Student: The target is an RNA polymerase sigma-70 factor from Cytophagales, possibly just one domain: MLPVMKEKLVETIGALQQDSVAAFELLYKSYEARLFAFSYKLVQDKEEAAEVVQEVFIKLWEKRHFLDPEQNFDGYLFQIARNLVYNKARRRVYEFAFNKYLAEQEVYATATEDAMAFEEISRLLEEVYNTLPPVRKKVFMMSRIEGLSNSEIAAQLNTSSSNIENHINKAIKAIKEKFKTYEIIYVLLLLHAAQYATSASCQI

The starting design is a 69-residue minibinder: PSEEYKFLKKISLDVGRKILENTDKPRTRDTTKIIVDMVEDEDTTLEELIIYFAILVVAESIVMYRLSQ

Predicted structure:
Amino acid sequence: MLPVMKEKLVETIGALQQDSVAAFELLYKSYEARLFAFSYKLVQDKEEAAEVVQEVFIKLWEKRHFLDPEQNFDGYLFQIARNLVYNKARRRVYEFAFNKYLAEQEVYATATEDAMAFEEISRLLEEVYNTLPPVRKKVFMMSRIEGLSNSEIAAQLNTSSSNIENHINKAIKAIKEKFKTYEIIYVLLLLHAAQYATSASCQI
Amino acid sequence: PSEEYKFLKKISLDVGRKILENTDKPRTRDTTKIIVDMVEDEDTTLEELIIYFAILVVAESIVMYRLSQ
């Protein structure tokens, strides 16, 4: 309704950089409703959405001296909001996993351990690929890696789209079953998610 | 589906898209596409979705680390 105009926005950001509380309050009033609506659509919880808005403006105040008034300020604020929502999602994942798997595991991970865990997942996928019937492997690769539609694959292989869909569904099921049998990978991934959630509080 | 499921699914897809936009490594891209497919599968359970989200977070960390070098 009464948004800060572009010229006035640059002036207001400049005043914020000079520690103006009035500029801070004006920016808060100008963006509060939009940031709340954005956050609420993603977290679907009024208290959490309000927390995101508050955290965005705390971050803005802390970083006010590093802002460029000529750059996309709207994009900057909403990127902070998006990152905070991602962190809430990671914390929810951790809380659920912790309650389900108990917290007896050491919570340490490094970039090297992350790369090793992801490489193991890639190796598992390759293992599944190599166990699929040749036609199913071909269909799955055409669909998921090459990006062909079911109808395009069906035409090239002279078969029906519903047969192609059946091959894809069975390939997905095989992958899911393989993941169920690798419980240690679950634990390693959950430990990484827990480590990331606890250490990510300082990152934006 | 629960609100927790809907939220986690949406965030997982967003992380997957970020990975795909920022990686030039074929193996990372291919693996990410497959995990996203499993997130999108309507038969995916909440327990499975948690695992897929964790995988995507690890992949995102690797991609962002490589971009920072």

How does it sit on the target?

Tutor: The binder has three helices, but it finds no reliable placement on the target. All structures and binding outcomes here come from computation, not measurement.

Student: Is predicted binding worse or better with D37A?

Tutor: Far better. The binder now takes up a definite position, with A37, in its second helix, against the target's R144. Aspartate might seem the natural partner for arginine, but a tight fit may favor alanine, which is small, suits a helix and has no charge to strip of water. This mutant becomes the parent, the design that new mutations are made on and compared with.

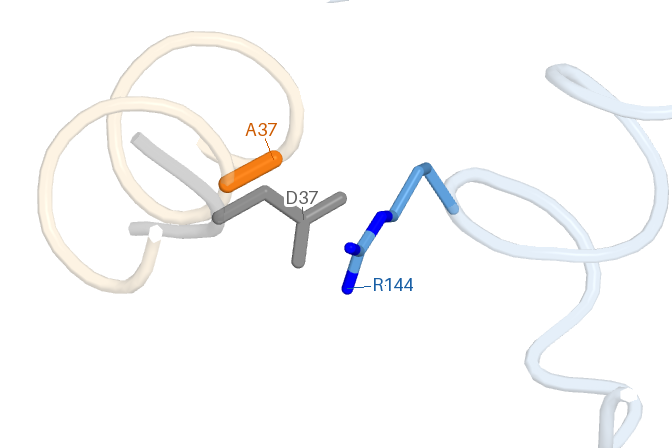
D37A beside target R144, with the old side chain gray, the new one orange and target residues blue. Dashes in these pictures mark polar contacts in a single prediction; the text counts only contacts that most of the models share.

Student: Would you expect E4D to help the binder engage the target?

Tutor: No, it should hinder engagement greatly. In the first helix, E4 rests on the target's Y94, whereas D4 forms a salt bridge with the target's R92. The binder shifts, and its F7 leaves target Y94, A97 and F98 for L42, V43 and V85. The charge is unchanged, so shorter reach or aspartate's poorer fit in helices may be responsible.

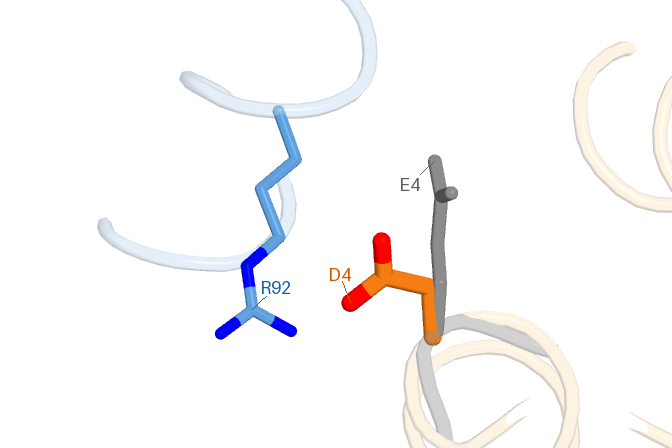
E4D near target R92, with the old binder laid onto the new pose.

Student: Do M38Y and F53P together reduce affinity?

Tutor: Yes, predicted affinity falls sharply. The parent's M38 lies against target I172, I175 and K176, and its F53, in the third helix, against target V93, F96 and A97. The mutant has no dependable placement. Proline probably disrupts the helix, and tyrosine may be too bulky, but their effects cannot be separated.

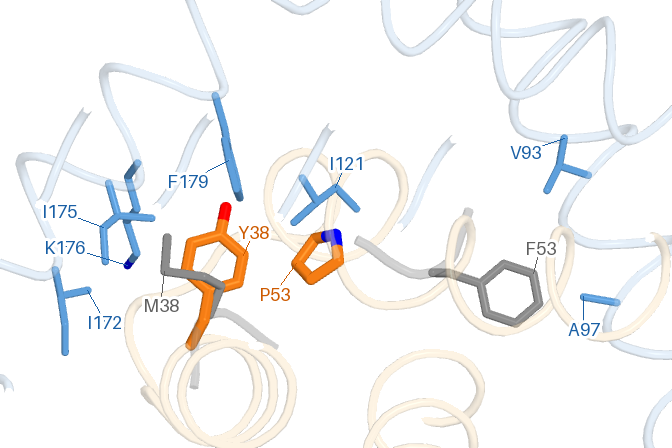
M38Y and F53P with target V93, A97, I172, I175 and K176.

Student: Should E48W with M64Y go into affinity maturation?

Tutor: No, the pair is predicted to undermine binding badly. Both sit in the third helix. W48 trades a salt bridge to target K176 for contact with K176, F179, K180 and Y186. M64 only grazes target E106, and Y64 finds no lasting partner. The binder also shifts, taking its F7 toward target L42 and V43. Losing the charge pair may matter, though neither mutation is tested alone.

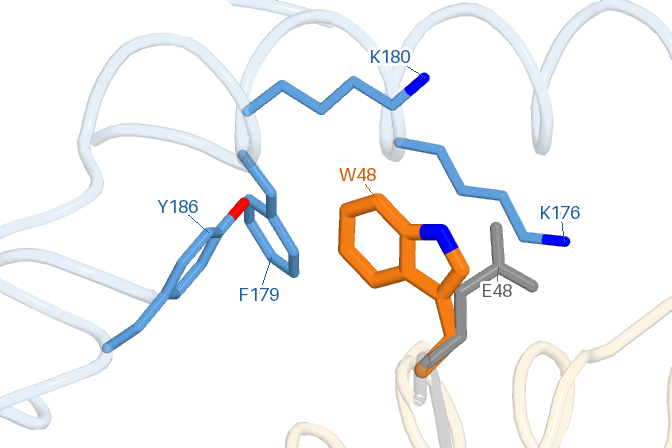
E48W with target K176, F179, K180 and Y186, the old binder laid onto the new pose.

Student: Is F7K with I62V expected to enhance or reduce affinity?

Tutor: It is expected to do neither, so the parent stays. F7 nestles among target Y94, A97, F98 and Y101, while K7 holds no steady contact. In the third helix, the smaller V62 keeps target D114 and A115 but loses F118. New salt bridges, from binder E47 to target R90 and binder E48 to target K180, may offset the losses.

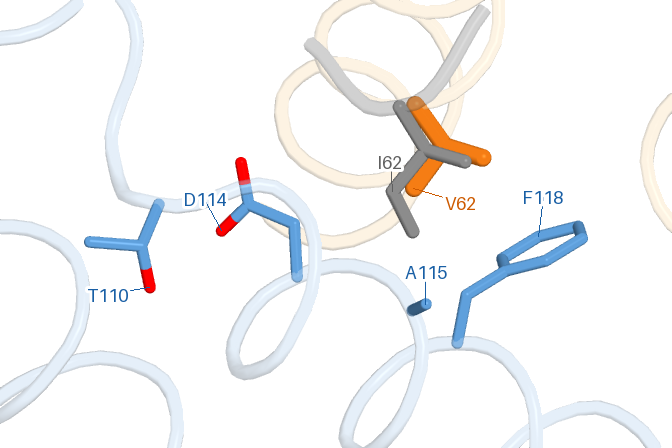
I62V with target T110, D114, A115 and F118.

Student: Does the mutant with T44V and I50E lose affinity?

Tutor: No, modelled affinity is about preserved. The loop residue T44 hydrogen-bonds to target K176, which V44, lacking a hydroxyl, merely brushes. In the third helix, I50 touches target R90 and V93, while E50 forms a salt bridge with R90 and a hydrogen bond with target Y94. Gain and loss may cancel, and neither mutation is kept.

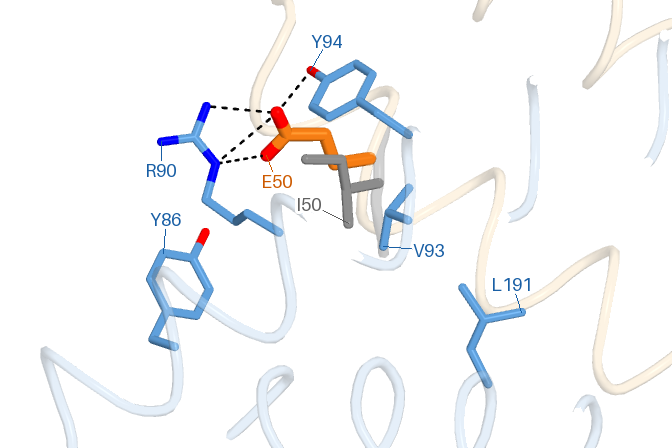
I50E with target Y86, R90, V93 and Y94.

Student: Is predicted binding worse or better with M38L and V58I?

Tutor: Better, and this becomes the parent. Like methionine, L38 touches target I172 and I175, but it meets F179 in place of K176. In the third helix, I58 keeps valine's contact with target D114 and loses L190. Leucine may fit its hydrophobic patch more neatly, but the credit belongs to the pair.

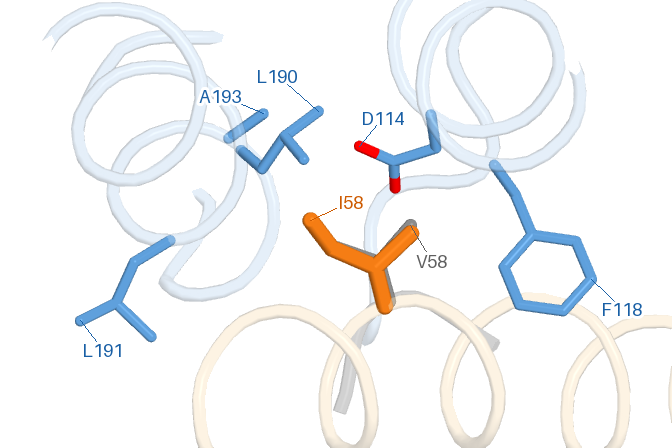
V58I with target D114, F118, L190 and L191.

Student: Would you expect K10R with D30N to help engagement?

Tutor: No, they should hinder it. K10, in the first helix, has no regular partner, whereas R10 hydrogen-bonds to the backbone of target L42 and V43 and touches Q44. In the second helix, position 30 meets target I145 either way. The binder shifts, and its E4 loses target R90 and Y94, so the new bonds may come at the price of a poorer overall fit.

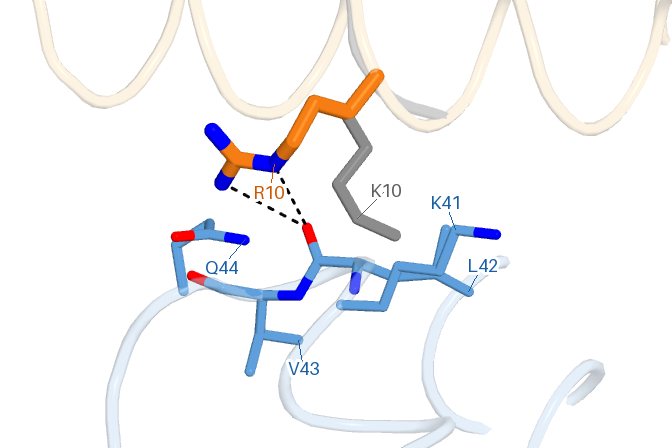
K10R with target K41, L42, V43 and Q44, the old binder laid onto the new pose.

Student: Do D30F and I50E reduce affinity?

Tutor: No, they leave computed affinity about as it is. F30 extends beyond target I145 to E126 and Y129. E50 swaps isoleucine's nonpolar contact with target Y86, R90 and V93 for a salt bridge to R90 and hydrogen bonds to Y86 and Y94. Binder E4 loses its own bridge to R90, however, so one acid may simply replace another. The parent stays.

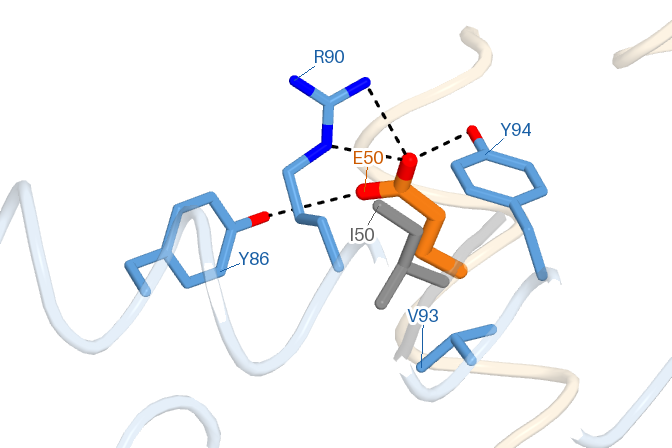
I50E with target Y86, R90, V93 and Y94.

Student: Should I34V with I35P go into affinity maturation?

Tutor: No, they are predicted to undermine binding severely. In the parent's second helix, I34 fits against target L125, Y129 and F140, and I35 against target F179. The mutant cannot be placed with confidence. Proline removes a backbone hydrogen bond from the helix, and valine fills less space, so either could spoil this hydrophobic fit.

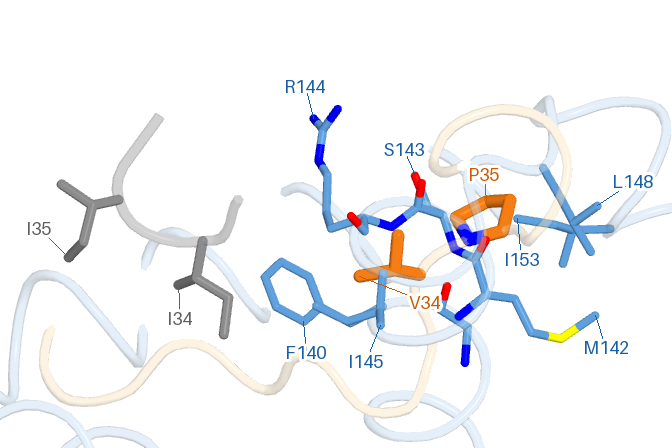
I34V and I35P near target F140, R144 and I145, with the mutant laid onto the parent's pose.

Student: Is D30L with I62V expected to enhance or reduce affinity?

Tutor: Neither is expected, and the parent stays. L30 touches target I145 just as aspartate does. V62 retains target D114 and F118 and adds A115, while binder E60 comes close to the like-charged target E106. I62V has now appeared in two neutral pairs, suggesting that either branched side chain suits this spot.

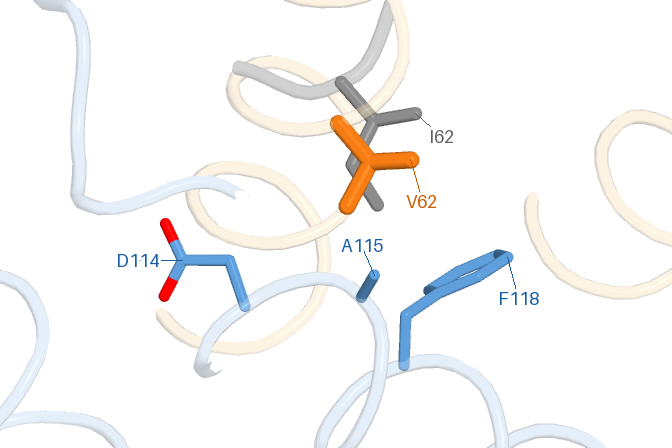
I62V with target D114, A115 and F118.

Student: Does the mutant with D30E and D43N lose affinity?

Tutor: Yes, it loses predicted affinity. Position 30 still rests on target I145, and loop position 43 still only skims target K176. Binder S61 even gains a contact with target Y196. The contacts do not explain this loss.

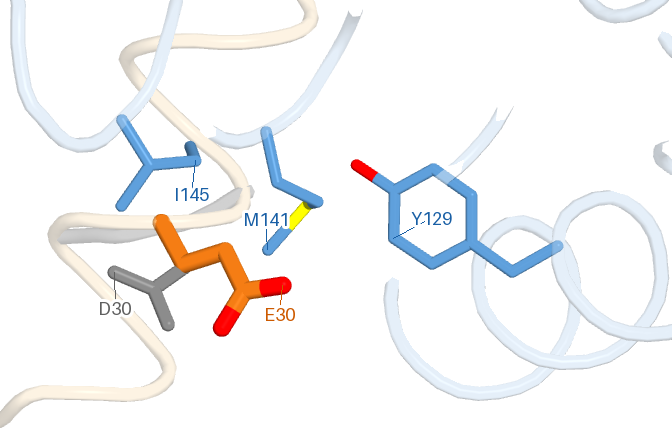
D30E with target Y129, M141 and I145, the old binder laid onto the new pose.

Student: Is predicted binding worse or better with R27L?

Tutor: Worse. R27, in the second helix, forms salt bridges with target E119 and E126 and leans on S122. Leucine keeps only S122, and the binder shifts, its first helix losing target Y94. This acidic patch probably wants a long, positively charged side chain.

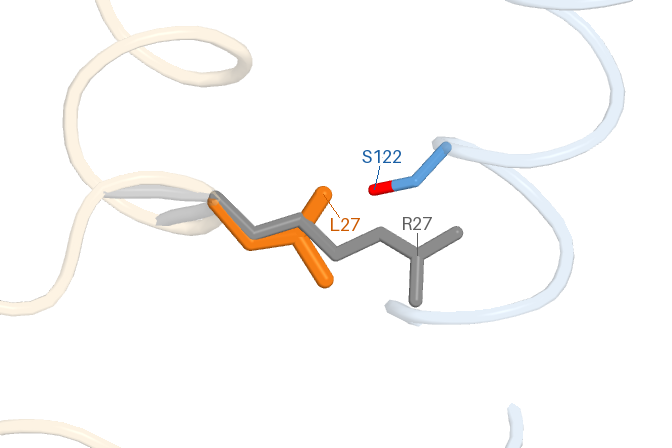
R27L beside target S122, with the old binder laid onto the new pose.

Student: Would you expect F7K with E40D to help engagement?

Tutor: Yes, they should help, and both are carried forward. K7 again gives up target Y94, A97, F98 and Y101, while position 40, in the second helix, has no stable contact before or after. The binder resettles, bringing its L38 against target K176, E47 against target R90 and I50 against target Y94. Its K18 also escapes the like charge of target K100. The gain may therefore be indirect. F7K was neutral alongside I62V on an earlier parent, and neither mutation can be credited alone.

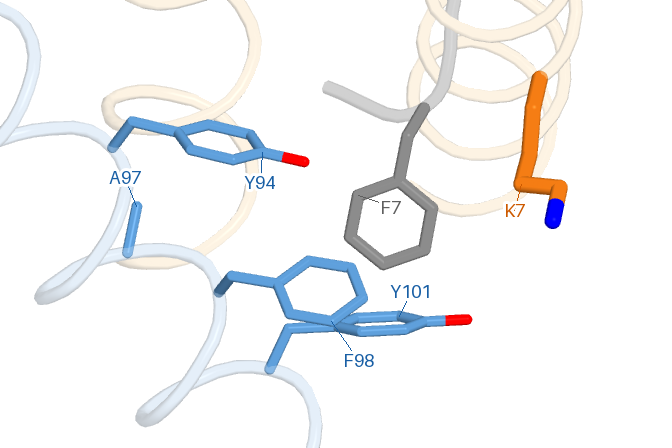
F7K with target Y94, A97, F98 and Y101.

Student: Do R27L and I58T reduce affinity?

Tutor: Yes, they reduce modelled affinity. L27 again forfeits the salt bridges to target E119 and E126. In this parent, I58 touches target D114 and L191, but the smaller, polar T58 keeps only D114. Binder I51 also loses target I185. R27L was unfavorable alone, so threonine's share is uncertain.

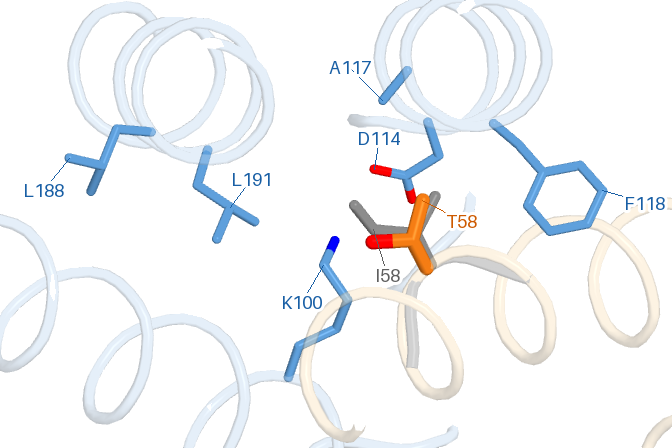
I58T with target D114, F118, L188 and L191.

Student: Should Y65F with S68V go into affinity maturation?

Tutor: They are optional, since predicted binding seems unaffected. Near the end of the third helix, F65 lies against target Y108 and A111 as tyrosine does, suggesting that the hydroxyl is dispensable. V68 loses serine's contact with Y108 at no evident cost. The parent stays.

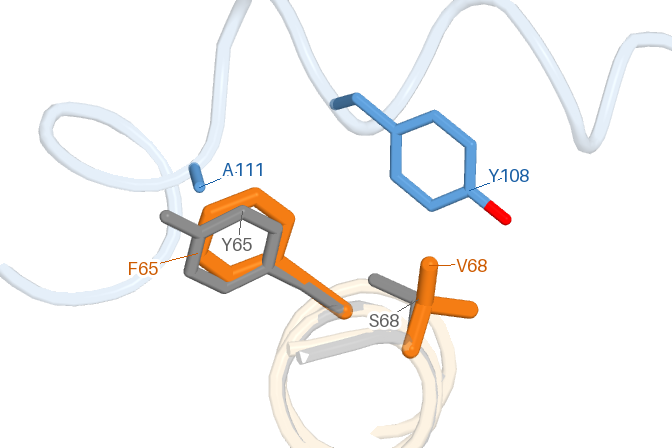
Y65F and S68V with target Y108 and A111.

Student: Which design is best overall?

Tutor: The one carrying F7K, D37A, M38L, E40D and V58I. It has a confidently modelled interface and is predicted to bind far better than the start: PSEEYKKLKKISLDVGRKILENTDKPRTRDTTKIIVALVDDEDTTLEELIIYFAILVIAESIVMYRLSQ

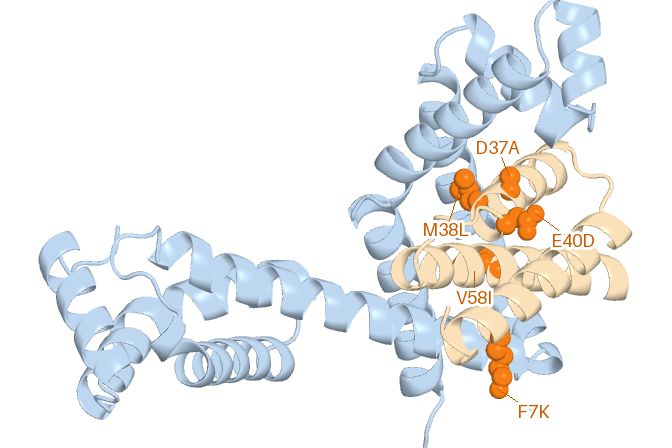
The final complex, with the target pale blue, the binder pale orange and side chains that differ from the start as orange spheres.

Student: What does this target want from a binder?

Tutor: The predictions favor an interface carried mainly by the second and third helices. The clearest evidence supports a small alanine at 37 against target R144, and arginine at 27 for target E119 and E126.

They also favor a hydrophobic middle: binder I34 against target L125, Y129 and F140, I35 against target F179, L38 against target I175, F53 among target Y94, F98 and Y101, and I55, I58 and I62 along the surface around target F118 and L191. Beside it, binder D41, T44 and E48 offer acidic or hydrogen-bonding partners to target K176. These preferences rest on contacts and paired mutations, so they are less certain.

Positions 50, 62, 65 and 68 appear to allow some variety, and position 7 needs no aromatic ring. The predictions argue against proline within the contacting helices, shortening E4 to aspartate, and trading salt bridges for hydrophobic bulk. Be wary, too, of new contacts that bring the first helix toward target V43, since that shift repeatedly accompanies weaker predicted binding.